# Fitting a helical minibinder to a GyrI-like protein

The target is a GyrI-like domain-containing protein from Pseudomonadota: MPMSAIERKVLEKEQPILFIRRRLSFADLQRTMGECFGALYGHGQAAGLAIAGLPVARFVSTGPGLWTVDFVMPLAASAESNGEMQMGVLPSGPVAFAVHHGAYDSLSETNAAIEGWIETNGFAVGGPPWESYVTSPGETPDPADWRTEVFWPLKS

The starting binder has 65 residues: MKVSEKELEKLVRQLIFLGLMYFILLQYYKQNGGKDEAIKEAIERIEKMIEELQERYERIVEEQQ

Predicted structure:
Amino acid sequence: MPMSAIERKVLEKEQPILFIRRRLSFADLQRTMGECFGALYGHGQAAGLAIAGLPVARFVSTGPGLWTVDFVMPLAASAESNGEMQMGVLPSGPVAFAVHHGAYDSLSETNAAIEGWIETNGFAVGGPPWESYVTSPGETPDPADWRTEVFWPLKS
Amino acid sequence: MKVSEKELEKLVRQLIFLGLMYFILLQYYKQNGGKDEAIKEAIERIEKMIEELQERYERIVEEQQ
């Protein structure tokens, strides 16, 4: 199965984050990711922040040729903004949720399935979706074994 | 959305996913003092997958021109 069953669930707590938001083309994406996550992790270590999970991507907007993406470092507690690093949260409240199974090549299909499920069940999208990586590639080198949590906020 | 736009969005999501994996693996590799051969091989595989995605992107852009 390329994904778990899609479900509505309620996230009980906001997830504190620091993030960097970028509007970029595909050509800039890999370099920008390295710079942004390098800056986030470097600051987190230097400031003694309690990092609460693996890096997250949040998809603010998609369009022809340019994408706005948040590069997110989850934290155990709120921290101060620092230059381009903004303090924020991944929201609490209702989400459409599924676990994507396997490699990257079918991830867009998982997102499309969740989006369709939201419409079919009479819900509305309430904010930008995000993806949370739950398997460590250092411990699970076979991409077929990778698991990615996909969250789509819903309007209350 | 045009078919080409949907294909480009798919590549962007794929590259973001691989970039996250790459970053995580580099952190693990540094923690092991650059000595873990299995992590090094995983890094090299992801680098190759990223190169393949970039080549696919270039071909799609070229075909649209």

The site spans helices, strands and loops of the target. Its F26, L29, M33 and F37 form a hydrophobic stretch beside strand residues F59 and W67, while Y104, Y133, P137 and W146 offer more rings to pack against. The binder lays helix 1 across this surface, with helix 2 alongside.

All structures and binding effects here are computed, and none is measured. Each design adds mutations to the baseline, the best binder so far. Mutations are always in the binder, and the residues they contact are the target's.

## The two helices and the target's F26 side

What does R13K+G19L+M49A do? Binder R13 packs on target F59 and S108 and forms a salt bridge with E131, G19 only grazes M33, and M49 rests on Y104.

The design ranks better and becomes the baseline. K13 keeps F59 but loses the salt bridge, A49 still meets Y104, and L19 reaches L29, Q30 and M33. Filling the space beside a glycine with a helix-friendly hydrophobe is a plausible gain, though the mutations are not tested separately.

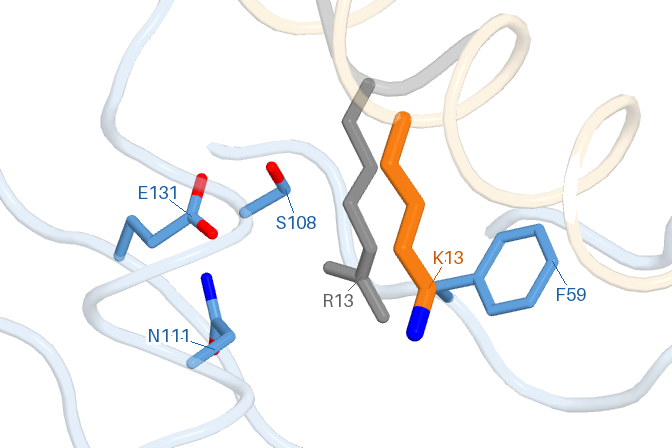
R13K near target F59, S108, N111 and E131, with the old side chain gray, the new one orange and target residues blue. Here and below, any dashes link polar atoms that lie close in one sampled model; the text follows the consensus of the predictions, so the two can differ.

How does Q54F fare, where the binder's glutamine lies against target F26?

The modelled interface deteriorates, so Q54 stays. F54 also packs on F26, while small contacts shift elsewhere. A second ring might seem a natural partner for F26, and the contacts don't explain the loss.

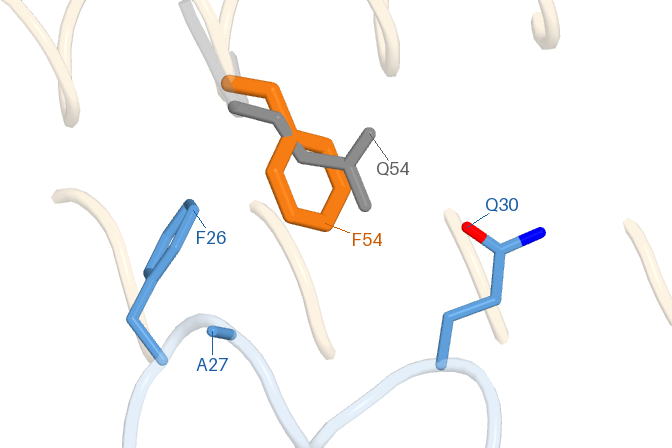
Q54F beside target F26, A27 and Q30.

What comes of K10R+K13E+R45E? Binder K10 touches target S108, K13 touches F59, and R45 skims P141, D142 and P143.

The ranking is about the same, and the baseline stands. R10 and E13 both meet S108. E45 hydrogen bonds to Y104 but sits near the like charge of D142, so gains and costs may cancel.

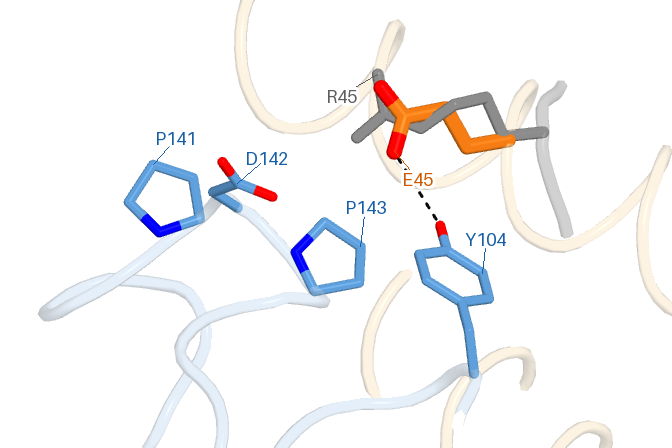
R45E with target Y104, P141, D142 and P143.

What happens with L15Y, at a leucine that packs on target F26 and L29?

The modelled interaction gets stronger, and Y15 is carried forward. It keeps both partners, and binder L53 now reaches F26 too. The broad ring probably covers this hydrophobic patch more fully.

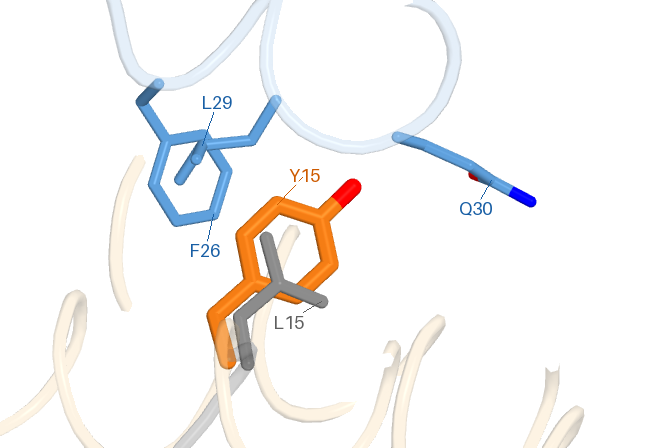
L15Y against target F26, L29 and Q30.

## The middle of helix 1

What is the effect of L19V, where the leucine spans target L29, Q30 and M33?

This design ranks far worse and is dropped. V19 holds Q30 and M33 but no longer reaches L29. Valine is shorter and branches next to the backbone, which likely costs both packing and helix stability.

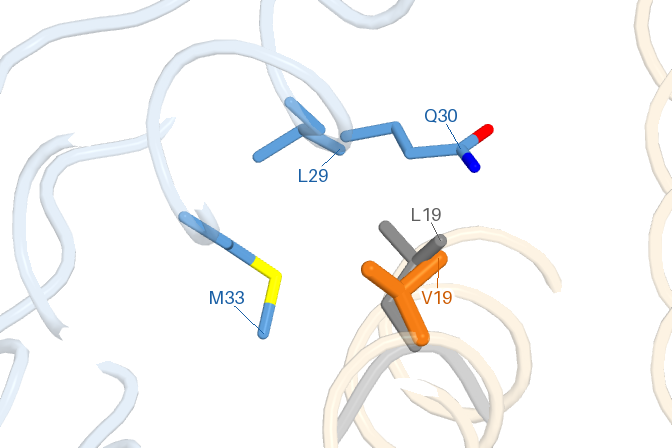
L19V with target L29, Q30 and M33.

And L19Q+I46T? These change the same leucine and a helix 2 isoleucine that only brushes target W146.

By the model, the pair is much less likely to bind, so it is set aside. Q19 also misses L29, while T46 packs on Y104 and hydrogen bonds to it. A polar amide may suit the greasy patch poorly, but T46 could share the blame.

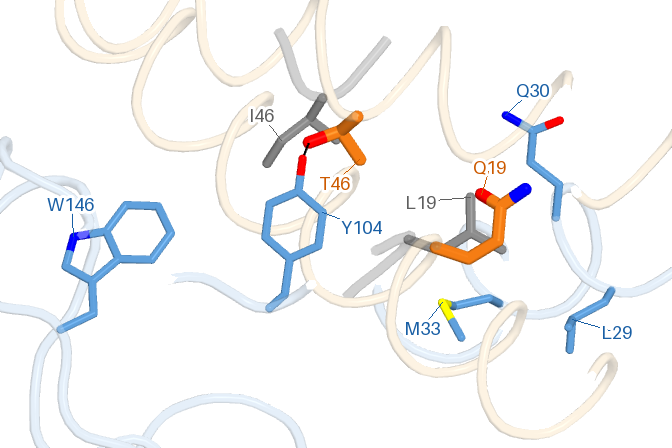
L19Q+I46T among target L29, Q30, M33, Y104 and W146.

How does the site respond to L20N? Binder L20 packs among target M33, F37, P55, V56 and Y133.

The modelled interface improves, making this the baseline. N20 still packs on V56 and Y133, and it hydrogen bonds to the backbone of P55 and A57. The surroundings look hydrophobic, but the target's main chain offers polar groups that a small amide can satisfy and leucine cannot, which probably explains the gain.

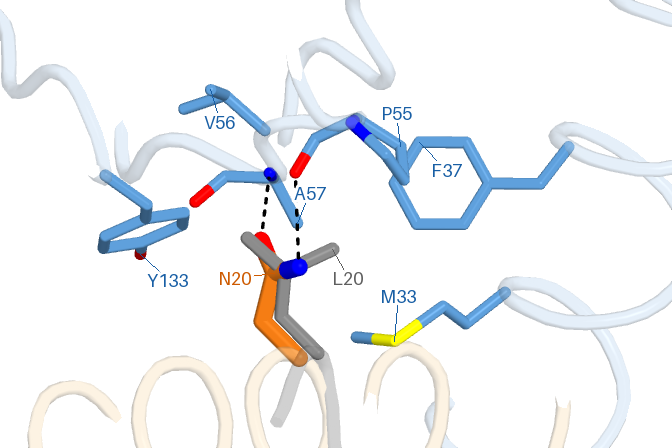
L20N among target M33, F37, P55, V56, A57 and Y133.

Where does E9F+L19I+F23W land? Binder E9 lies on target F59 and W67, L19 on L29, Q30 and M33, and F23 on F37 and P55.

It ranks worse and is not kept. F9 touches only F59, while I19 and W23 retain their predecessors' partners. With so little change in contacts, the cause is unclear.

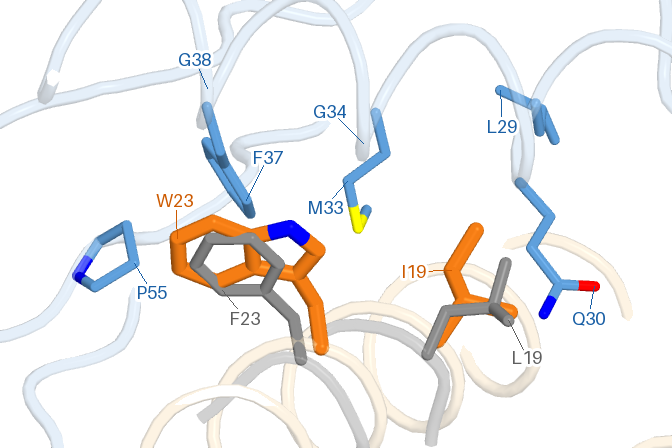
L19I+F23W with target L29, Q30, M33, F37 and P55.

What follows from Y15M+I16T+N20K? Binder Y15 covers target F26 and L29, I16 meets L29, A57 and V69, and N20 bonds to the backbone of P55 and A57.

The combination is predicted to destabilize the complex severely and is discarded. The binder no longer has a reliable placement, so there are no new contacts to read. Losing hydrophobic bulk while pushing a long, charged lysine into the asparagine's place may be too much at once.

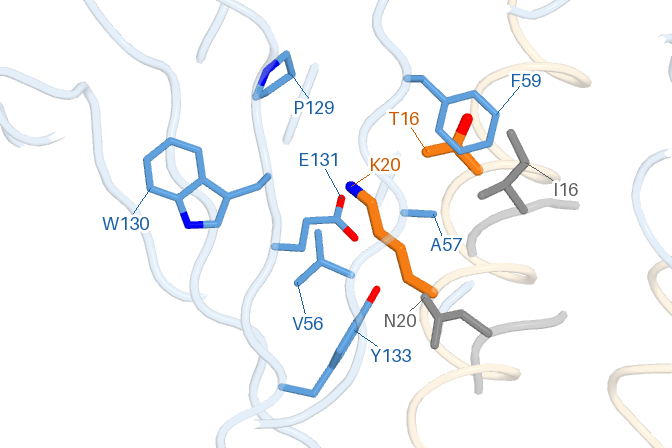
N20K and I16T near target V56, A57, F59, E131 and Y133.

## Along helix 2

What does A42Q bring, at an alanine just within reach of target Y104 and P143?

The ranking hardly moves, and A42 stays. Q42 packs on A103, P143 and W146, and binder R45 gains a salt bridge with D105. Extra contacts at this edge evidently need not make a better design.

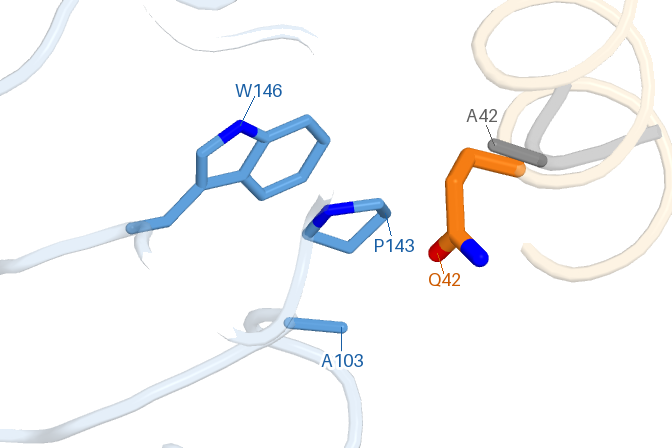
A42Q near target A103, P143 and W146, with the old binder laid onto the new pose.

What about Y57F, which removes the hydroxyl from a binder tyrosine resting on target F26?

The design ranks far worse, with no dependable bound arrangement, and Y57 is retained. The hydroxyl may help the binder's fold or positioning, but packing on F26 alone does not explain so large an effect.

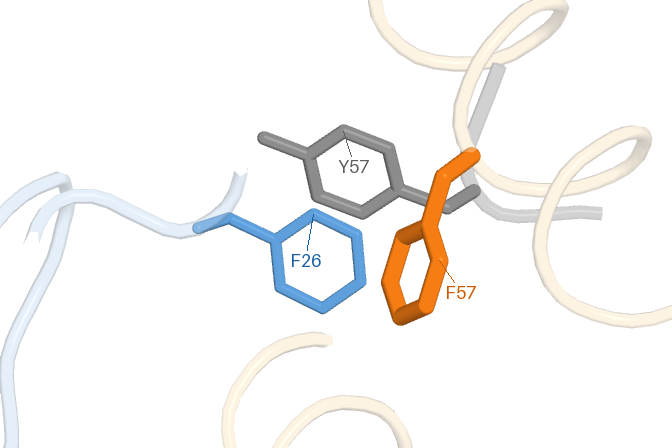
Y57F beside target F26.

How does I39V play out, where the isoleucine meets target P137 and P141?

The modelled interaction is essentially unchanged, as is the baseline. V39 keeps P141 and trades P137 for G138. This loop seems to accept either branched hydrophobe.

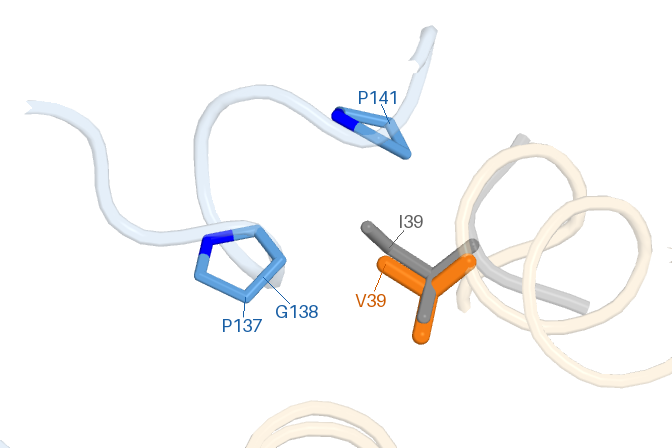
I39V by target P137, G138 and P141.

## Helix 1 from F26 to F37 of the target

What is the result of Y15V+F23R+Q54Y? Binder Y15 packs on target F26 and L29, F23 on F37 and P55, and Q54 on F26.

The modelled interface deteriorates sharply, and none of these is kept. V15 retains its partners with a smaller surface. R23 and Y54 hydrogen bond to the backbones of F37 and F26, respectively, but R23 leaves P55, and binder N20 loses its bond to that proline. The new bonds probably cannot repay the disturbed packing.

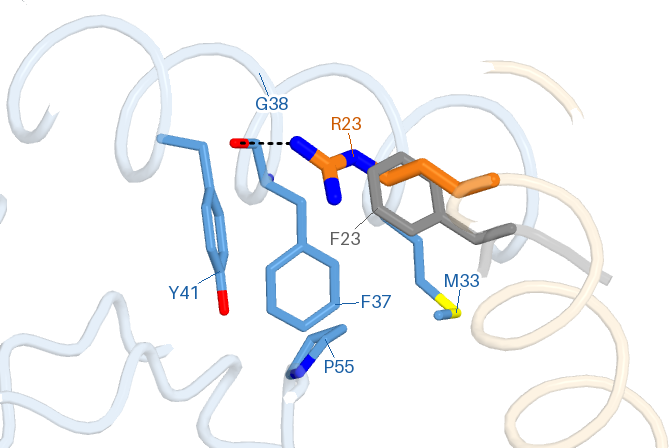
F23R with target M33, F37, G38, Y41 and P55.

How about V12S+Y15R+Y57F? All three original residues touch target F26, with V12 also on W67 and Y15 on L29.

This binder is far less likely to bind, by the model, and the baseline holds. No trustworthy complex emerges. Serine and arginine would give the hydrophobic patch poor cover, but Y57F has this effect alone, so their share is unknown.

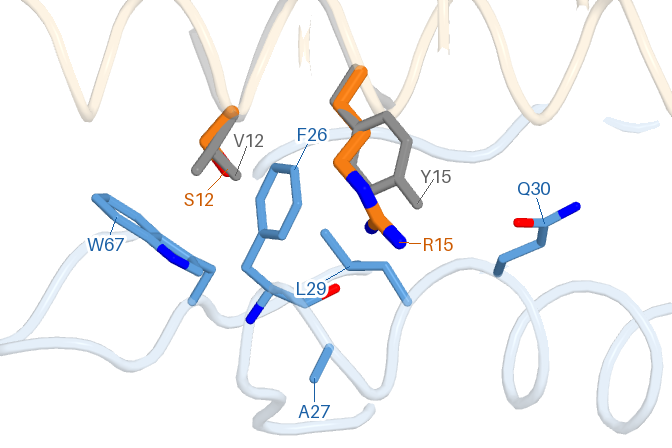
Y15R and V12S near target F26, L29, Q30 and W67, with the variant laid onto the earlier design's pose.

What does Q14K+L19V+I46V yield? Binder Q14 lightly touches target Y104 and D105, L19 packs on L29, Q30 and M33, and I46 grazes Y104.

The modelled interaction gets much weaker, so the design is dropped. K14 reaches D105 and V46 skims W146. V19 again misses L29, and binder N20 loses its bond to A57. Given its result alone, L19V is the main suspect.

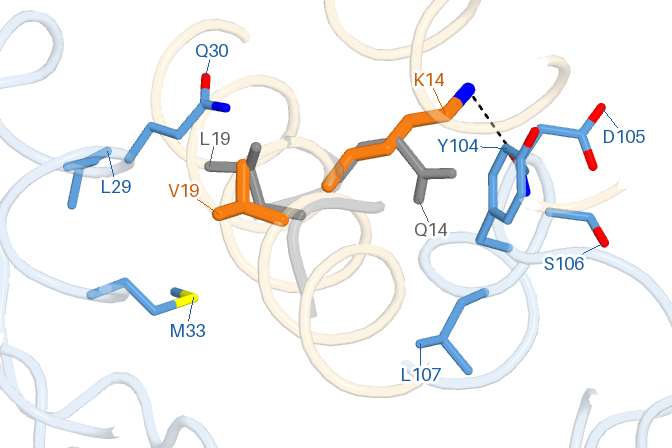
L19V and Q14K with target L29, Q30, M33, Y104 and D105.

What happens under M21G+F23Y, where binder M21 packs on target Y133 and W146, and F23 on F37 and P55?

The pair is predicted to stabilize the complex and joins the baseline. Y23 keeps both partners, G21 has only faint contact with Y104 and Y133, and binder K13 gains a salt bridge with E115. Removing the methionine may let the helix settle differently, though neither mutation can be credited alone.

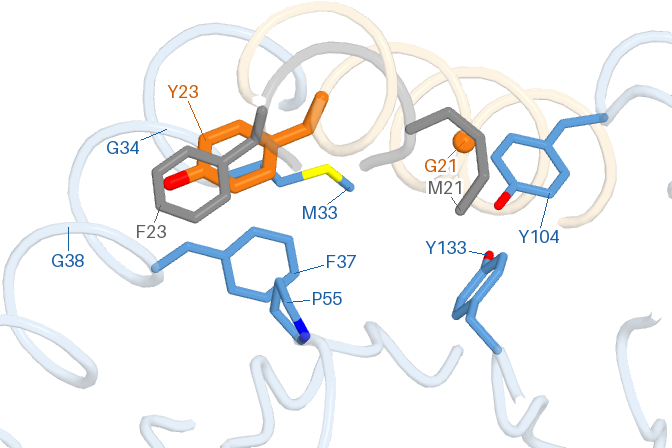
F23Y and M21G among target M33, F37, P55, Y104 and Y133.

## The target's loops and the helix beyond D105

How does I39E+A42L+R45M fare? Binder I39 lies on target P137 and W146, A42 on W146, and R45 forms a salt bridge with D105.

It ranks far worse and is abandoned, with the binder's position left uncertain. A charge against nonpolar rings, crowding at W146 and the missing salt bridge are all possible causes, although Q42 was tolerated in an earlier baseline.

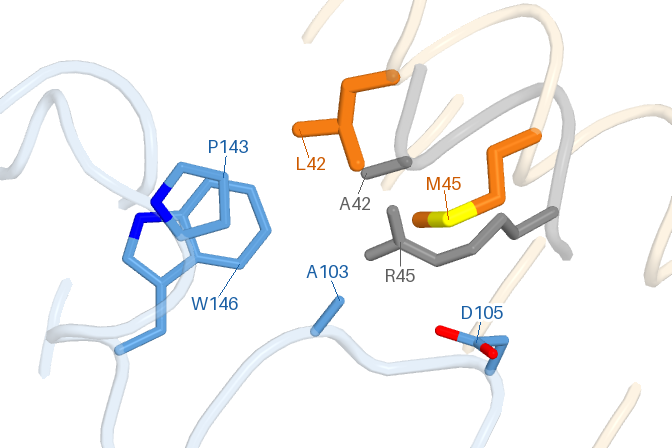
A42L and R45M near target A103, D105, P143 and W146, with the variant laid onto the earlier design's pose.

What do we get from Y28Q+I39W+Y57G? Binder Y28 covers target S136, P137 and G138, I39 meets P137 and W146, and Y57 rests on F26.

The modelled interface deteriorates greatly, leaving the baseline in place. Q28 hydrogen bonds to S136 and the G138 backbone, and W39 bonds to the P141 backbone. G57, however, scarcely reaches F26, and binder Q54 comes off it. Losing Y57 may again outweigh everything else.

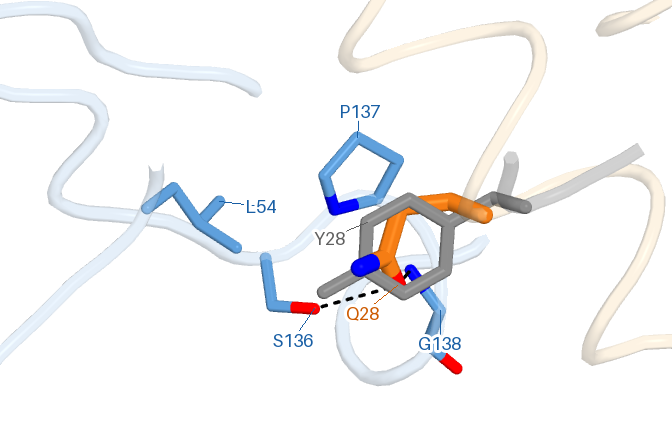
Y28Q along target L54, S136, P137 and G138.

What is the effect of F17I+L53V+I60V? Binder F17 packs on target S108, N111 and E131, L53 touches F26, and I60 has no consistent partner.

The design ranks better and takes over as the baseline. I17 packs on L107 and N111, V53 keeps F26, and V60 stays off the interface. K13's salt bridge with E115 disappears. Isoleucine may fit beside L107 better than a ring fits near polar residues, but its contribution is not isolated.

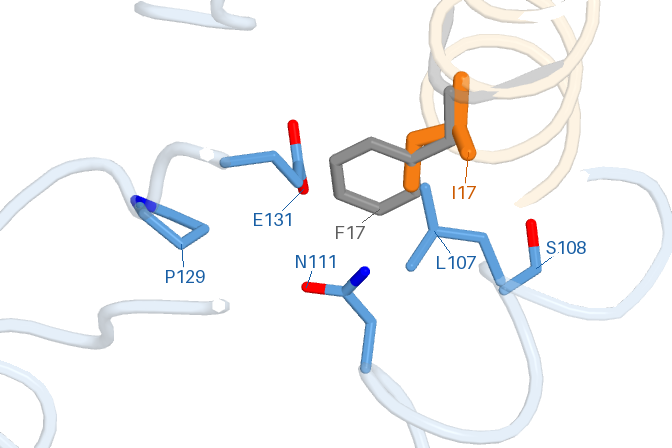
F17I with target L107, S108, N111, P129 and E131.

## What the target wants

That last design is the best overall, ranking far better than the start with a confidently predicted interface: MKVSEKELEKLVKQYIILLNGYYILLQYYKQNGGKDEAIKEAIERIEKAIEEVQERYERVVEEQQ

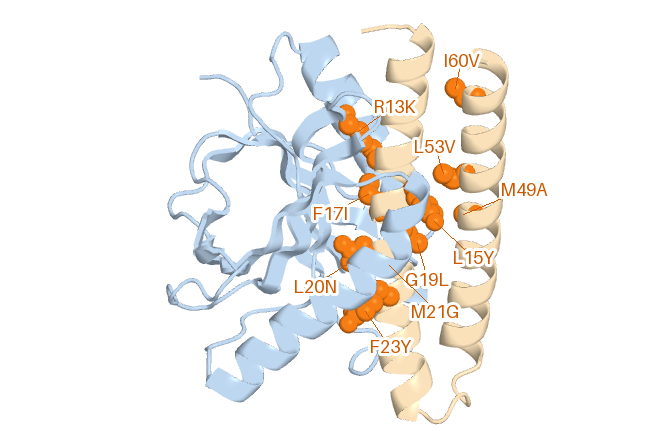
The final complex, with the target pale blue, the binder pale orange and side chains that differ from the start as orange spheres.

The predictions favor hydrophobic cover for target F26, L29, M33 and W67, supplied by binder V12, Y15, I16, L19 and Y57. Single mutations support tyrosine over leucine at 15, leucine over valine at 19, and tyrosine over phenylalanine at 57. At 20, they favor asparagine, whose small amide bonds to the backbone of target P55 and A57.

With less direct evidence, they favor tyrosine at 23 against target F37 and P55, isoleucine at 17 by L107, and little bulk at 21. Binder I24, L25, Y28 and I39 pack around target P137, with valine also tolerated at 39, and R45 pairs with D105.

The models argue against shortening L19, replacing Y57 or putting phenylalanine at 54. Designs that bring charged or polar residues onto the hydrophobic patches also rank poorly, even when they add hydrogen bonds, so the predictions favor a polar group where it meets a partner without displacing the surrounding packing.